Recognizing a polar protein surface: an antibody Fv against a ferredoxin

A surface rich in charged and polar groups is hard to bind, because each group that gives up its water needs a suitable partner in return. The site considered here, on a ferredoxin from Teredinibacter turnerae, mixes lysines, histidines and acidic residues with exposed backbone and a few hydrophobic side chains. Every structure and binding effect described below comes from computational prediction, and none has been measured.

Target: MAKAQLTFKDIDLTLTVPVGVRVIEISDKLGSGIIYGCREGDCGTCLMKVDEGWSNLSTISVVEDKILRENSAGKHHRLACQAQVLGDVTVSPA

Starting antibody: VH: EVKLEESGGGLVQPGGSMKLSCVASGFKFNNKEFNWVRQSPEKGLEWVAEIHDPGPNGGTHYAESVKGRFTISRDDSKSSVYLQMNNLRPEDTGIYYCTREKHGVLEYWGQGTLVTVSA VL: DIVLTQSPASLAVSLGQRATISCRASESVTVLLSKDLNWFQQKPGQPPKLLIYSASKLASGVPARFSGSGSGTDFSLNIHPMEEDDIAMYFCQQDFSTEETFGGGTKLEIK

Modelled complex:
Amino acid sequence: MAKAQLTFKDIDLTLTVPVGVRVIEISDKLGSGIIYGCREGDCGTCLMKVDEGWSNLSTISVVEDKILRENSAGKHHRLACQAQVLGDVTVSPA
Amino acid sequence: EVKLEESGGGLVQPGGSMKLSCVASGFKFNNKEFNWVRQSPEKGLEWVAEIHDPGPNGGTHYAESVKGRFTISRDDSKSSVYLQMNNLRPEDTGIYYCTREKHGVLEYWGQGTLVTVSA
Amino acid sequence: DIVLTQSPASLAVSLGQRATISCRASESVTVLLSKDLNWFQQKPGQPPKLLIYSASKLASGVPARFSGSGSGTDFSLNIHPMEEDDIAMYFCQQDFSTEETFGGGTKLEIK
């Protein structure tokens, strides 16, 4: 089973997670400051900053891209409810 | 302990080409993002290019002023970042800094290499 | 491109007093709590040195007399108390957009 290191900078915690897991699936359980409203990419409340390992997240889908644009997201922002971990990555609340 | 050392600058005529190198040490190179930033008296500090870590969705980005003429690349086996500059213009004159991002910010800078584009 | 306008272009401050440098962005560089504006110090013959990131967070090894504040389009760098070592150029920089940009700089001198 392929594994990756997911780090939450705001709580200084690194976990080994299965490749393909969505960031919100882990952050929700840990009490990270990454918040969410819908978990479906509809609202943009799960906006997070990608501190390291940008290329190790899943590609931005049409759904995610629309919400990122609607929320005027910066270049290092992704939605935690959409982004899947493909390799080592560090994130924090937006 | 983090070190970035640029090389390859010099004098070049307009329309010419030059390749800059940046050798990195003191950190794990593979999962870091790098940039080139240049500085001139006329234009101040200008971001030039960015290269992401080499994961499945890695990539490059360029300032509009250099797009199509400059290429940023990396060789992880040599802990090096490069900037290939083609069709150089006098406006490209400046000190070119290699930078490494830490947590999305330009925290580490080399000492720079001077590029002079002059007839 | 997001244009960053610094003011003043030059500032002279007496030792021990407060120096305040402003940076205004042509577009917001803030979303939620994320504030993608940074401050750099540059002395002659040296590369820029990061002072403040994310508007208000001190970079490693930077003295507490430096502070940053602001959100949206309006940001400030504060130096108090002013020391001789603080004579330098200061630049704001945004990394919110793909095309990162820098302010034009502020020259800080002793009065």

The prefixes H: and L: mark the antibody's heavy and light chains, each numbered sequentially rather than by an antibody convention; residues without a prefix belong to the target. Each step modifies the template, the best design up to that point.

At the outset, CDR-H2 lies along Gly53 to Thr59 and reaches Leu86, while CDR-H3 meets Lys9 and Asp51. CDR-L1 covers Leu47, His77 and Ala94, and CDR-L3 follows Ala73 to Lys75. Salt bridges join Lys49 to L:Asp36, and Lys75 to both H:Glu50 and L:Glu100.

The first step, H:H52F, replaces a CDR-H2 histidine that rests against Trp54. The substitution is predicted to be tolerated, without gain, and the template stays. Phenylalanine makes the same contact, suggesting that either flat ring can serve here.

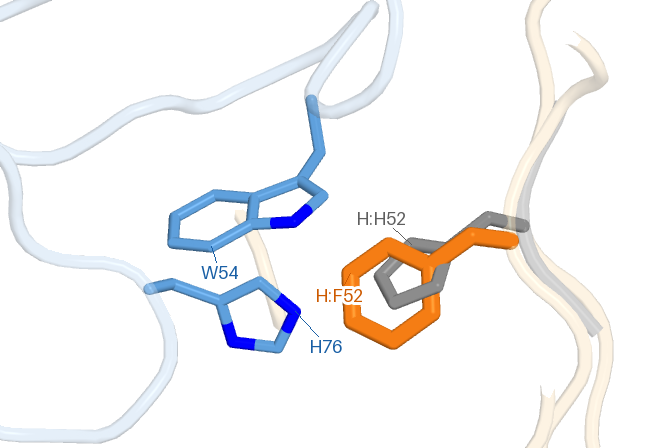
H:H52F beside Trp54 and His76, with the old side chain gray, the new one orange and target residues blue. Dashes in these pictures mark polar contacts in a single prediction; the text goes by what most predictions agree on, which may be fewer bonds.

In the same loop, H:P56Q exchanges the proline lying against Leu86. The design ranks worse. Glutamine cannot be placed reliably, so its contacts give no explanation, although proline plausibly supplies both a nonpolar surface and a restraint on the loop.

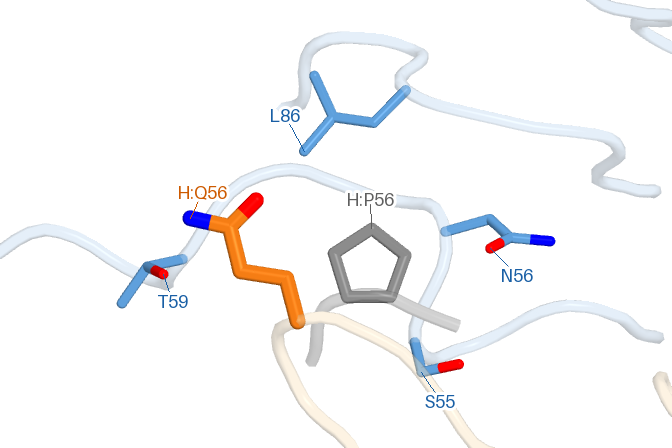
H:P56Q with Ser55, Asn56, Thr59 and Leu86.

H:N31S shortens a CDR-H1 asparagine that only grazes Glu52. Predicted affinity is essentially unchanged. Serine finds no lasting partner, as befits a position at the rim.

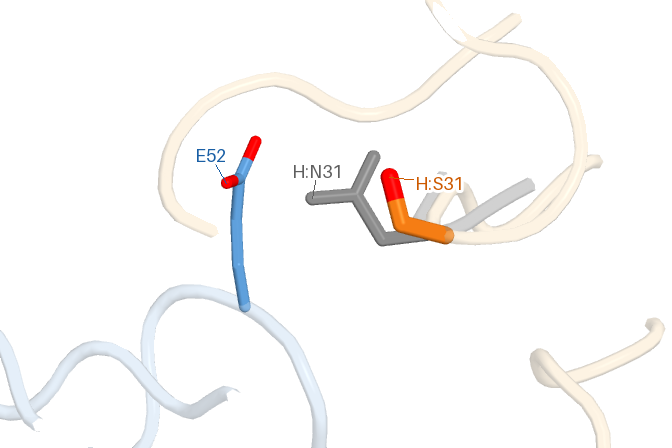
H:N31S near Glu52.

Next door, H:K32E reverses the charge of a lysine also in marginal contact with Glu52. The ranking holds level. Two carboxylates now lie close together, but water may screen their repulsion. Neither CDR-H1 substitution is kept.

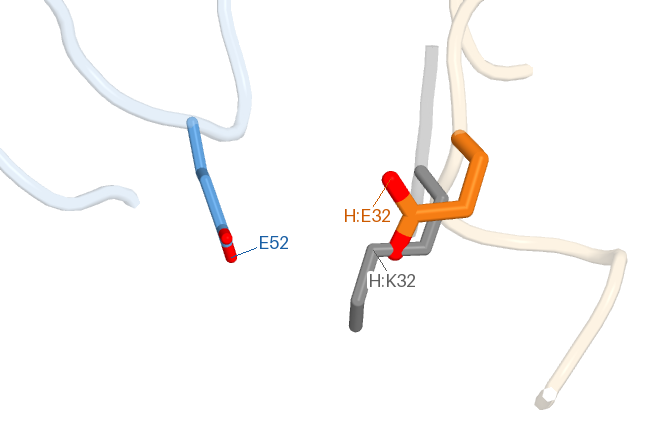
H:K32E near Glu52.

The next step combines H:D53G with L:T98D. The CDR-H2 aspartate touches Gly53 and hydrogen-bonds to Ser55 through both backbone and side chain; the CDR-L3 threonine brushes Lys75. Predicted affinity increases greatly, and both substitutions enter the template. H:Gly53 retains the backbone bond to Ser55, and L:Asp98 makes one to Lys75. H:Asn57 trades a bond to Leu57 for contact with Ser58, and H:Gly104 gains a bond to His76. Removing a carboxylate may let CDR-H2 settle more comfortably, while adding one near Lys75 may improve the electrostatics, but the two contributions cannot be separated.

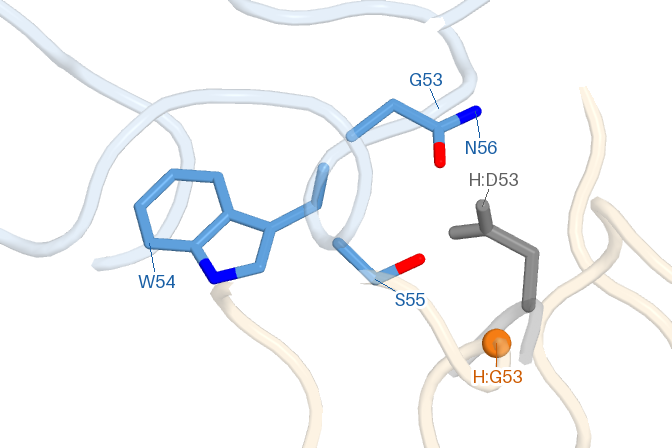
H:D53G with the target's Gly53, Trp54, Ser55 and Asn56.

L:L33I and L:D95S alter a CDR-L1 leucine, backbone-bonded to Ala94, and a CDR-L3 aspartate that lies against His76 and bonds to it through the backbone. The pair is predicted to be neutral and is not retained. Both bonds survive, with packing gained on Ala94 and lost on His76. Backbone bonds can evidently outlast a change of side chain.

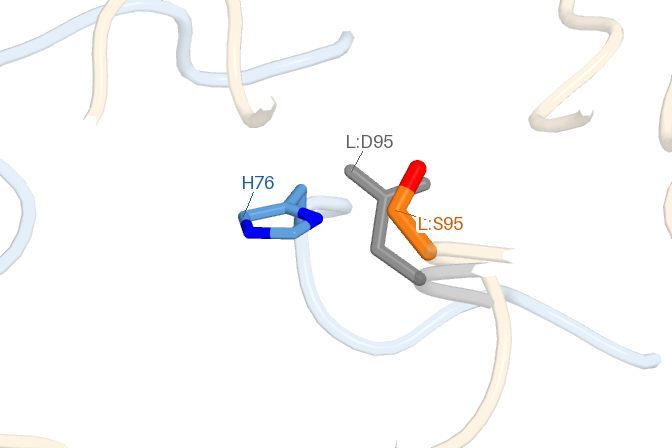
L:D95S beside His76.

H:G104T adds a side chain in CDR-H3, where glycine makes backbone hydrogen bonds to Asp51 and His76. This design ranks better and becomes the template. Threonine gives up those bonds but hydrogen-bonds to Lys49 and packs against Lys49, Asp51 and His76. Its hydroxyl and methyl groups probably fill a partly polar gap, outweighing these and other losses, including the bond from L:Asp98 to Lys75.

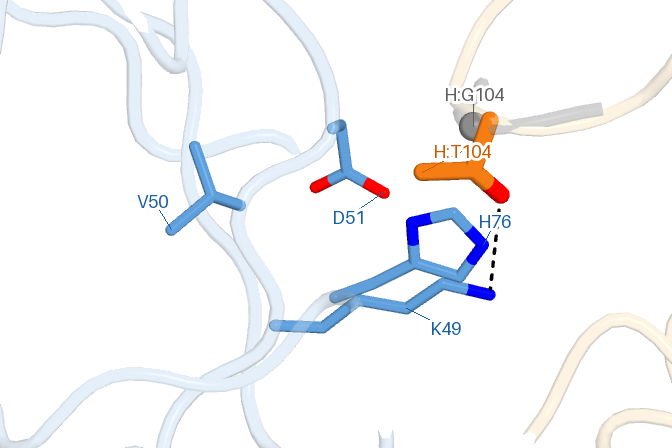
H:G104T among Lys49, Val50, Asp51 and His76.

L:S97Q lengthens a CDR-L3 serine at the fringe of Lys75. The ranking scarcely moves, and serine stays. Glutamine is just as peripheral, so its extra reach seems to go unused.

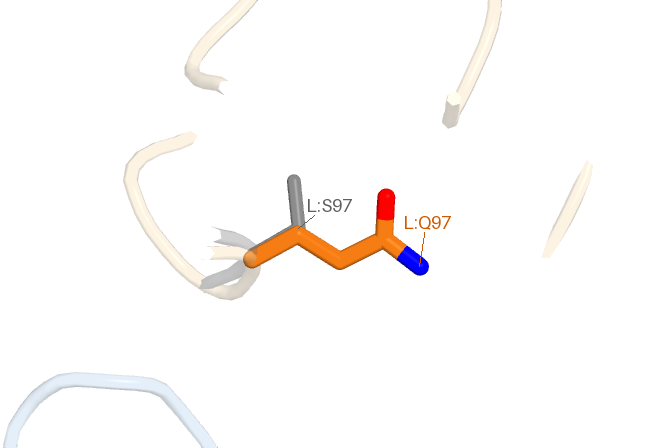
L:S97Q, with no target residue near enough to be drawn.

L:D98Y replaces the neighboring aspartate, which now only skims Lys75. The substitution is predicted to be tolerated but offers no advantage, and is set aside. Tyrosine lies against the lysine, implying that a negative charge at this position is dispensable in the current template.

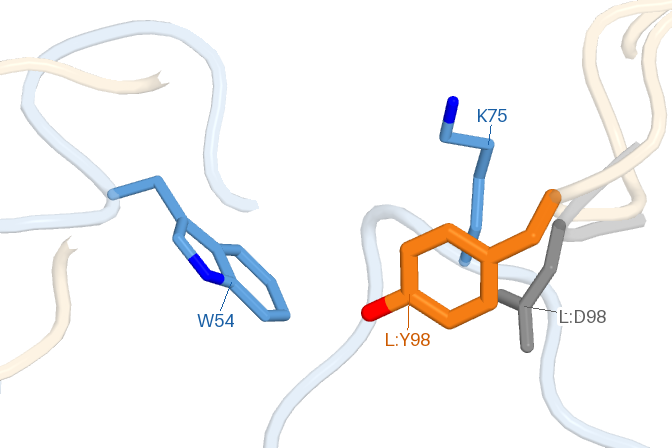
L:D98Y with Trp54 and Lys75.

H:P56S and L:D95Q together replace the proline on Leu86 and the aspartate bonded to His76. Predicted affinity decreases. Serine forms a backbone bond with Ser55 but leaves Leu86, glutamine hardly reaches Lys75 or His76, and H:His103 loses a hydrogen bond to Lys9. Either substitution could be responsible, though the earlier loss of this proline also ranks worse.

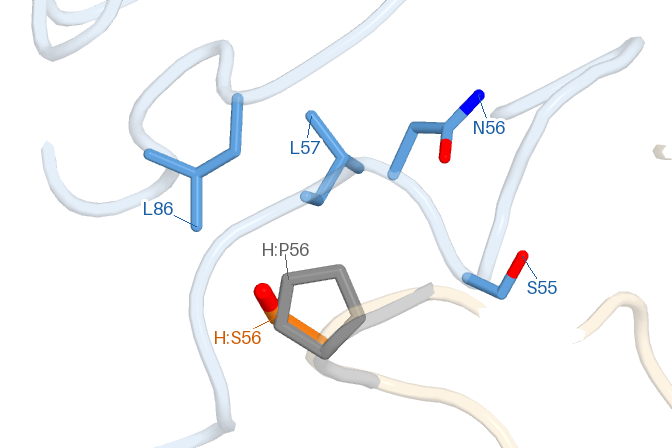
H:P56S with Ser55, Asn56, Leu57 and Leu86.

H:G53A adds a methyl group to a glycine now in slight contact with Ser55, while L:D36Y replaces the CDR-L1 salt-bridge partner of Lys49. The design ranks about equally, leaving the template in place. Alanine bonds to Ser55 through its backbone; tyrosine packs on Lys49 and His77 and hydrogen-bonds to the latter. These gains may offset the missing salt bridge and the contacts CDR-L1 loses with Leu47 and the backbone of Ala94.

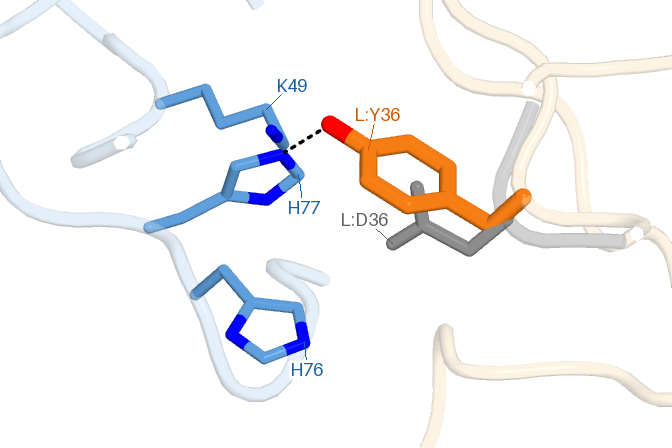
L:D36Y with Lys49, His76 and His77.

H:G55T and H:N57E both fall in CDR-H2. The glycine lightly touches Ser55 and Asn56; the asparagine shares a backbone bond with Ser55 and packs on Ser55, Ser58 and Thr59. The combination is predicted to be severely damaging. Neither new residue holds a steady contact, and H:Pro56 leaves Leu86. The turn probably changes shape, whether from the branched threonine, the new charge or both.

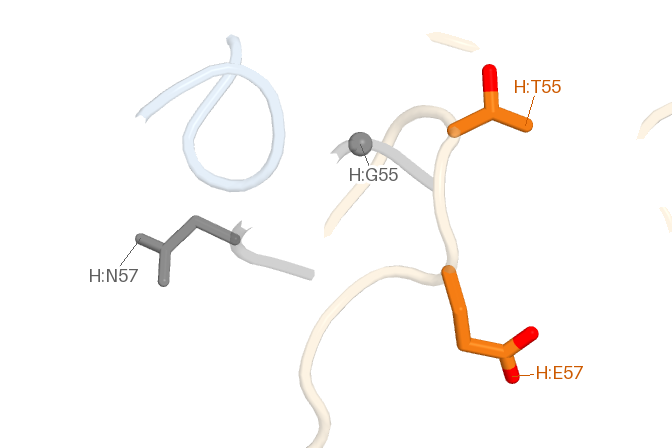
H:N57E and H:G55T, with the old binder overlaid on the new pose and no target residue near enough to be drawn.

L:V31H puts a ring in place of the CDR-L1 valine that rests on Leu47. It ranks worse. Histidine still touches Leu47, adds Ser72 and His77, and hydrogen-bonds to the backbone of Asn71, so lost contacts do not explain the result. Burying a larger, polar group beside leucine may cost more than it returns.

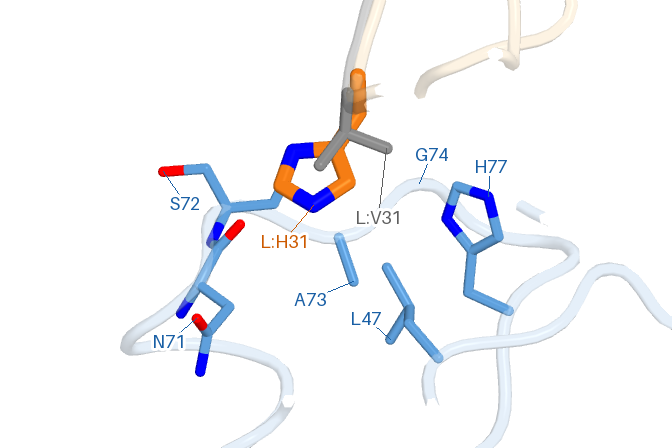
L:V31H with Leu47, Asn71, Ser72 and His77.

H:G55N is paired with L:D95T, changing the glycine beside Ser55 and Asn56 and the aspartate bonded to His76. Predicted affinity decreases sharply. The new asparagine makes a backbone bond to Ser55, but H:Asn57 slips from Ser58 and threonine loses the bond to His76. The turn may need glycine's flexibility, or CDR-L3 may accommodate branching poorly; this step cannot distinguish them.

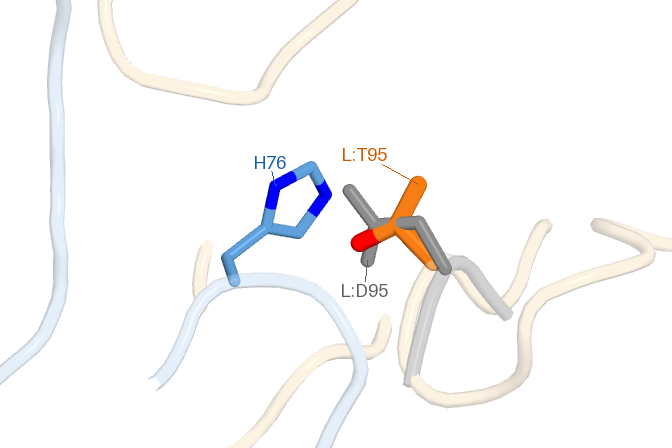
L:D95T beside His76.

H:N57K changes only the asparagine that spans Ser55, Ser58 and Thr59. The design ranks far worse. Lysine preserves the backbone bond to Ser55 but packs on Thr59 alone. A short, neutral amide apparently fits this stretch better than a long, charged chain, consistent with the result for the glutamate-containing pair.

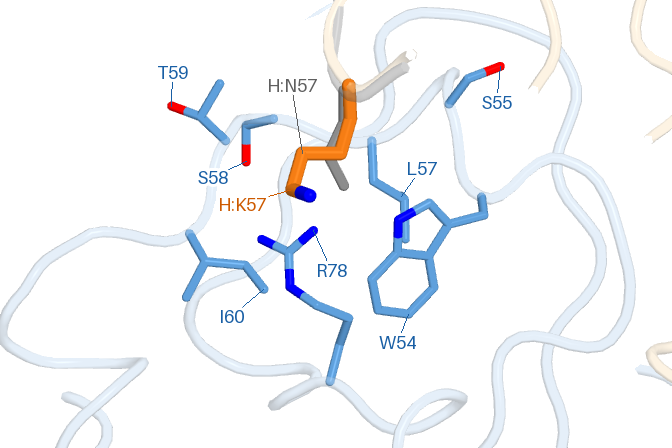
H:N57K with Ser55, Ser58, Thr59 and Arg78.

H:E50P and H:G53L replace one salt-bridge partner of Lys75 and the glycine near Ser55. A large decrease in predicted affinity follows. Proline has no stable target contact, and although leucine bonds to Ser55 through its backbone, H:His52 leaves Trp54 and H:Asn57 loses its backbone bond. Lost charge pairing, distortion by proline and crowding by leucine could each contribute.

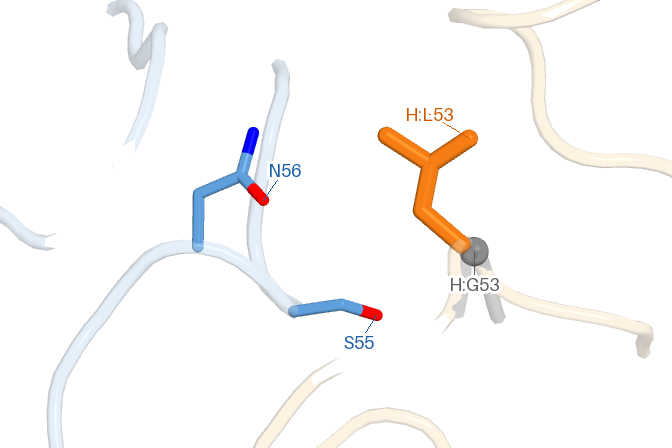
H:G53L with Ser55 and Asn56.

H:H52L and L:S34Q exchange the histidine on Trp54 and a CDR-L1 serine hydrogen-bonded to His77. Together they are predicted to be strongly damaging. Leucine makes only glancing contact with Trp54 and Ser55. Glutamine keeps the bond to His77 and packs there and on Lys49, but L:Val31 leaves Leu47. Since phenylalanine is tolerated opposite Trp54, loss of the ring is a plausible cause, though glutamine may also displace its own loop.

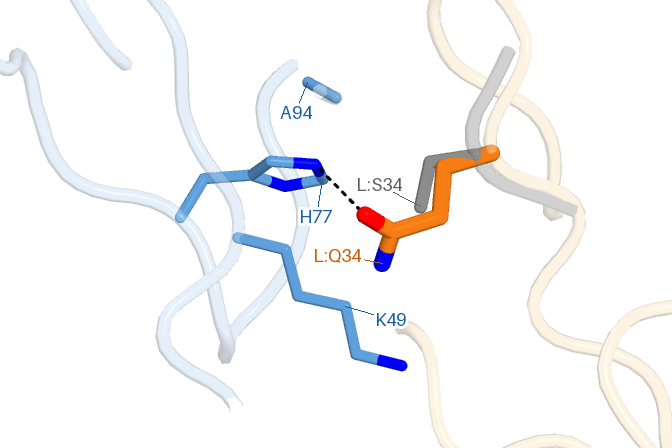
L:S34Q with Lys49, His77 and Ala94.

The best design overall carries H:D53G, L:T98D and H:G104T. It ranks far better than the starting antibody, with moderate confidence in its predicted interface.

Final antibody: VH: EVKLEESGGGLVQPGGSMKLSCVASGFKFNNKEFNWVRQSPEKGLEWVAEIHGPGPNGGTHYAESVKGRFTISRDDSKSSVYLQMNNLRPEDTGIYYCTREKHTVLEYWGQGTLVTVSA VL: DIVLTQSPASLAVSLGQRATISCRASESVTVLLSKDLNWFQQKPGQPPKLLIYSASKLASGVPARFSGSGSGTDFSLNIHPMEEDDIAMYFCQQDFSDEETFGGGTKLEIK

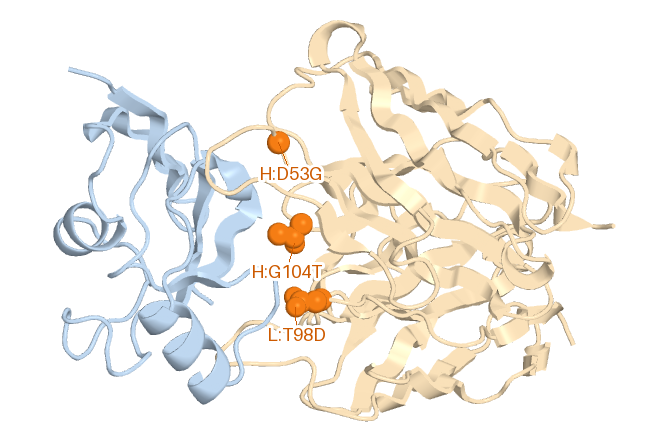
The final complex, with the target pale blue, the antibody pale orange and side chains that differ from the start as orange spheres.

The predictions favor a binder that follows the backbone from Ser55 to Thr59 closely with CDR-H2. This means asparagine at H:57, proline at H:56 against Leu86 and a flat ring at H:52 against Trp54. On evidence from paired substitutions only, it also means glycine at H:55 and a very small residue at H:53. Threonine at H:104 supplies compact packing and a hydrogen bond in the space by Lys49, Asp51 and His76.

The favored design also holds Lys75 between H:Glu50 and L:Glu100, meets Leu47 with the small, nonpolar L:Val31, and keeps backbone bonds from L:33, L:95 and L:96 to Ala94, His76 and Lys75. H:31, H:32, L:97 and L:98 appear permissive. The models argue against long, charged side chains at H:57, against reshaping the CDR-H2 turn, and against a bulky polar group at L:31, even when it touches more of the target.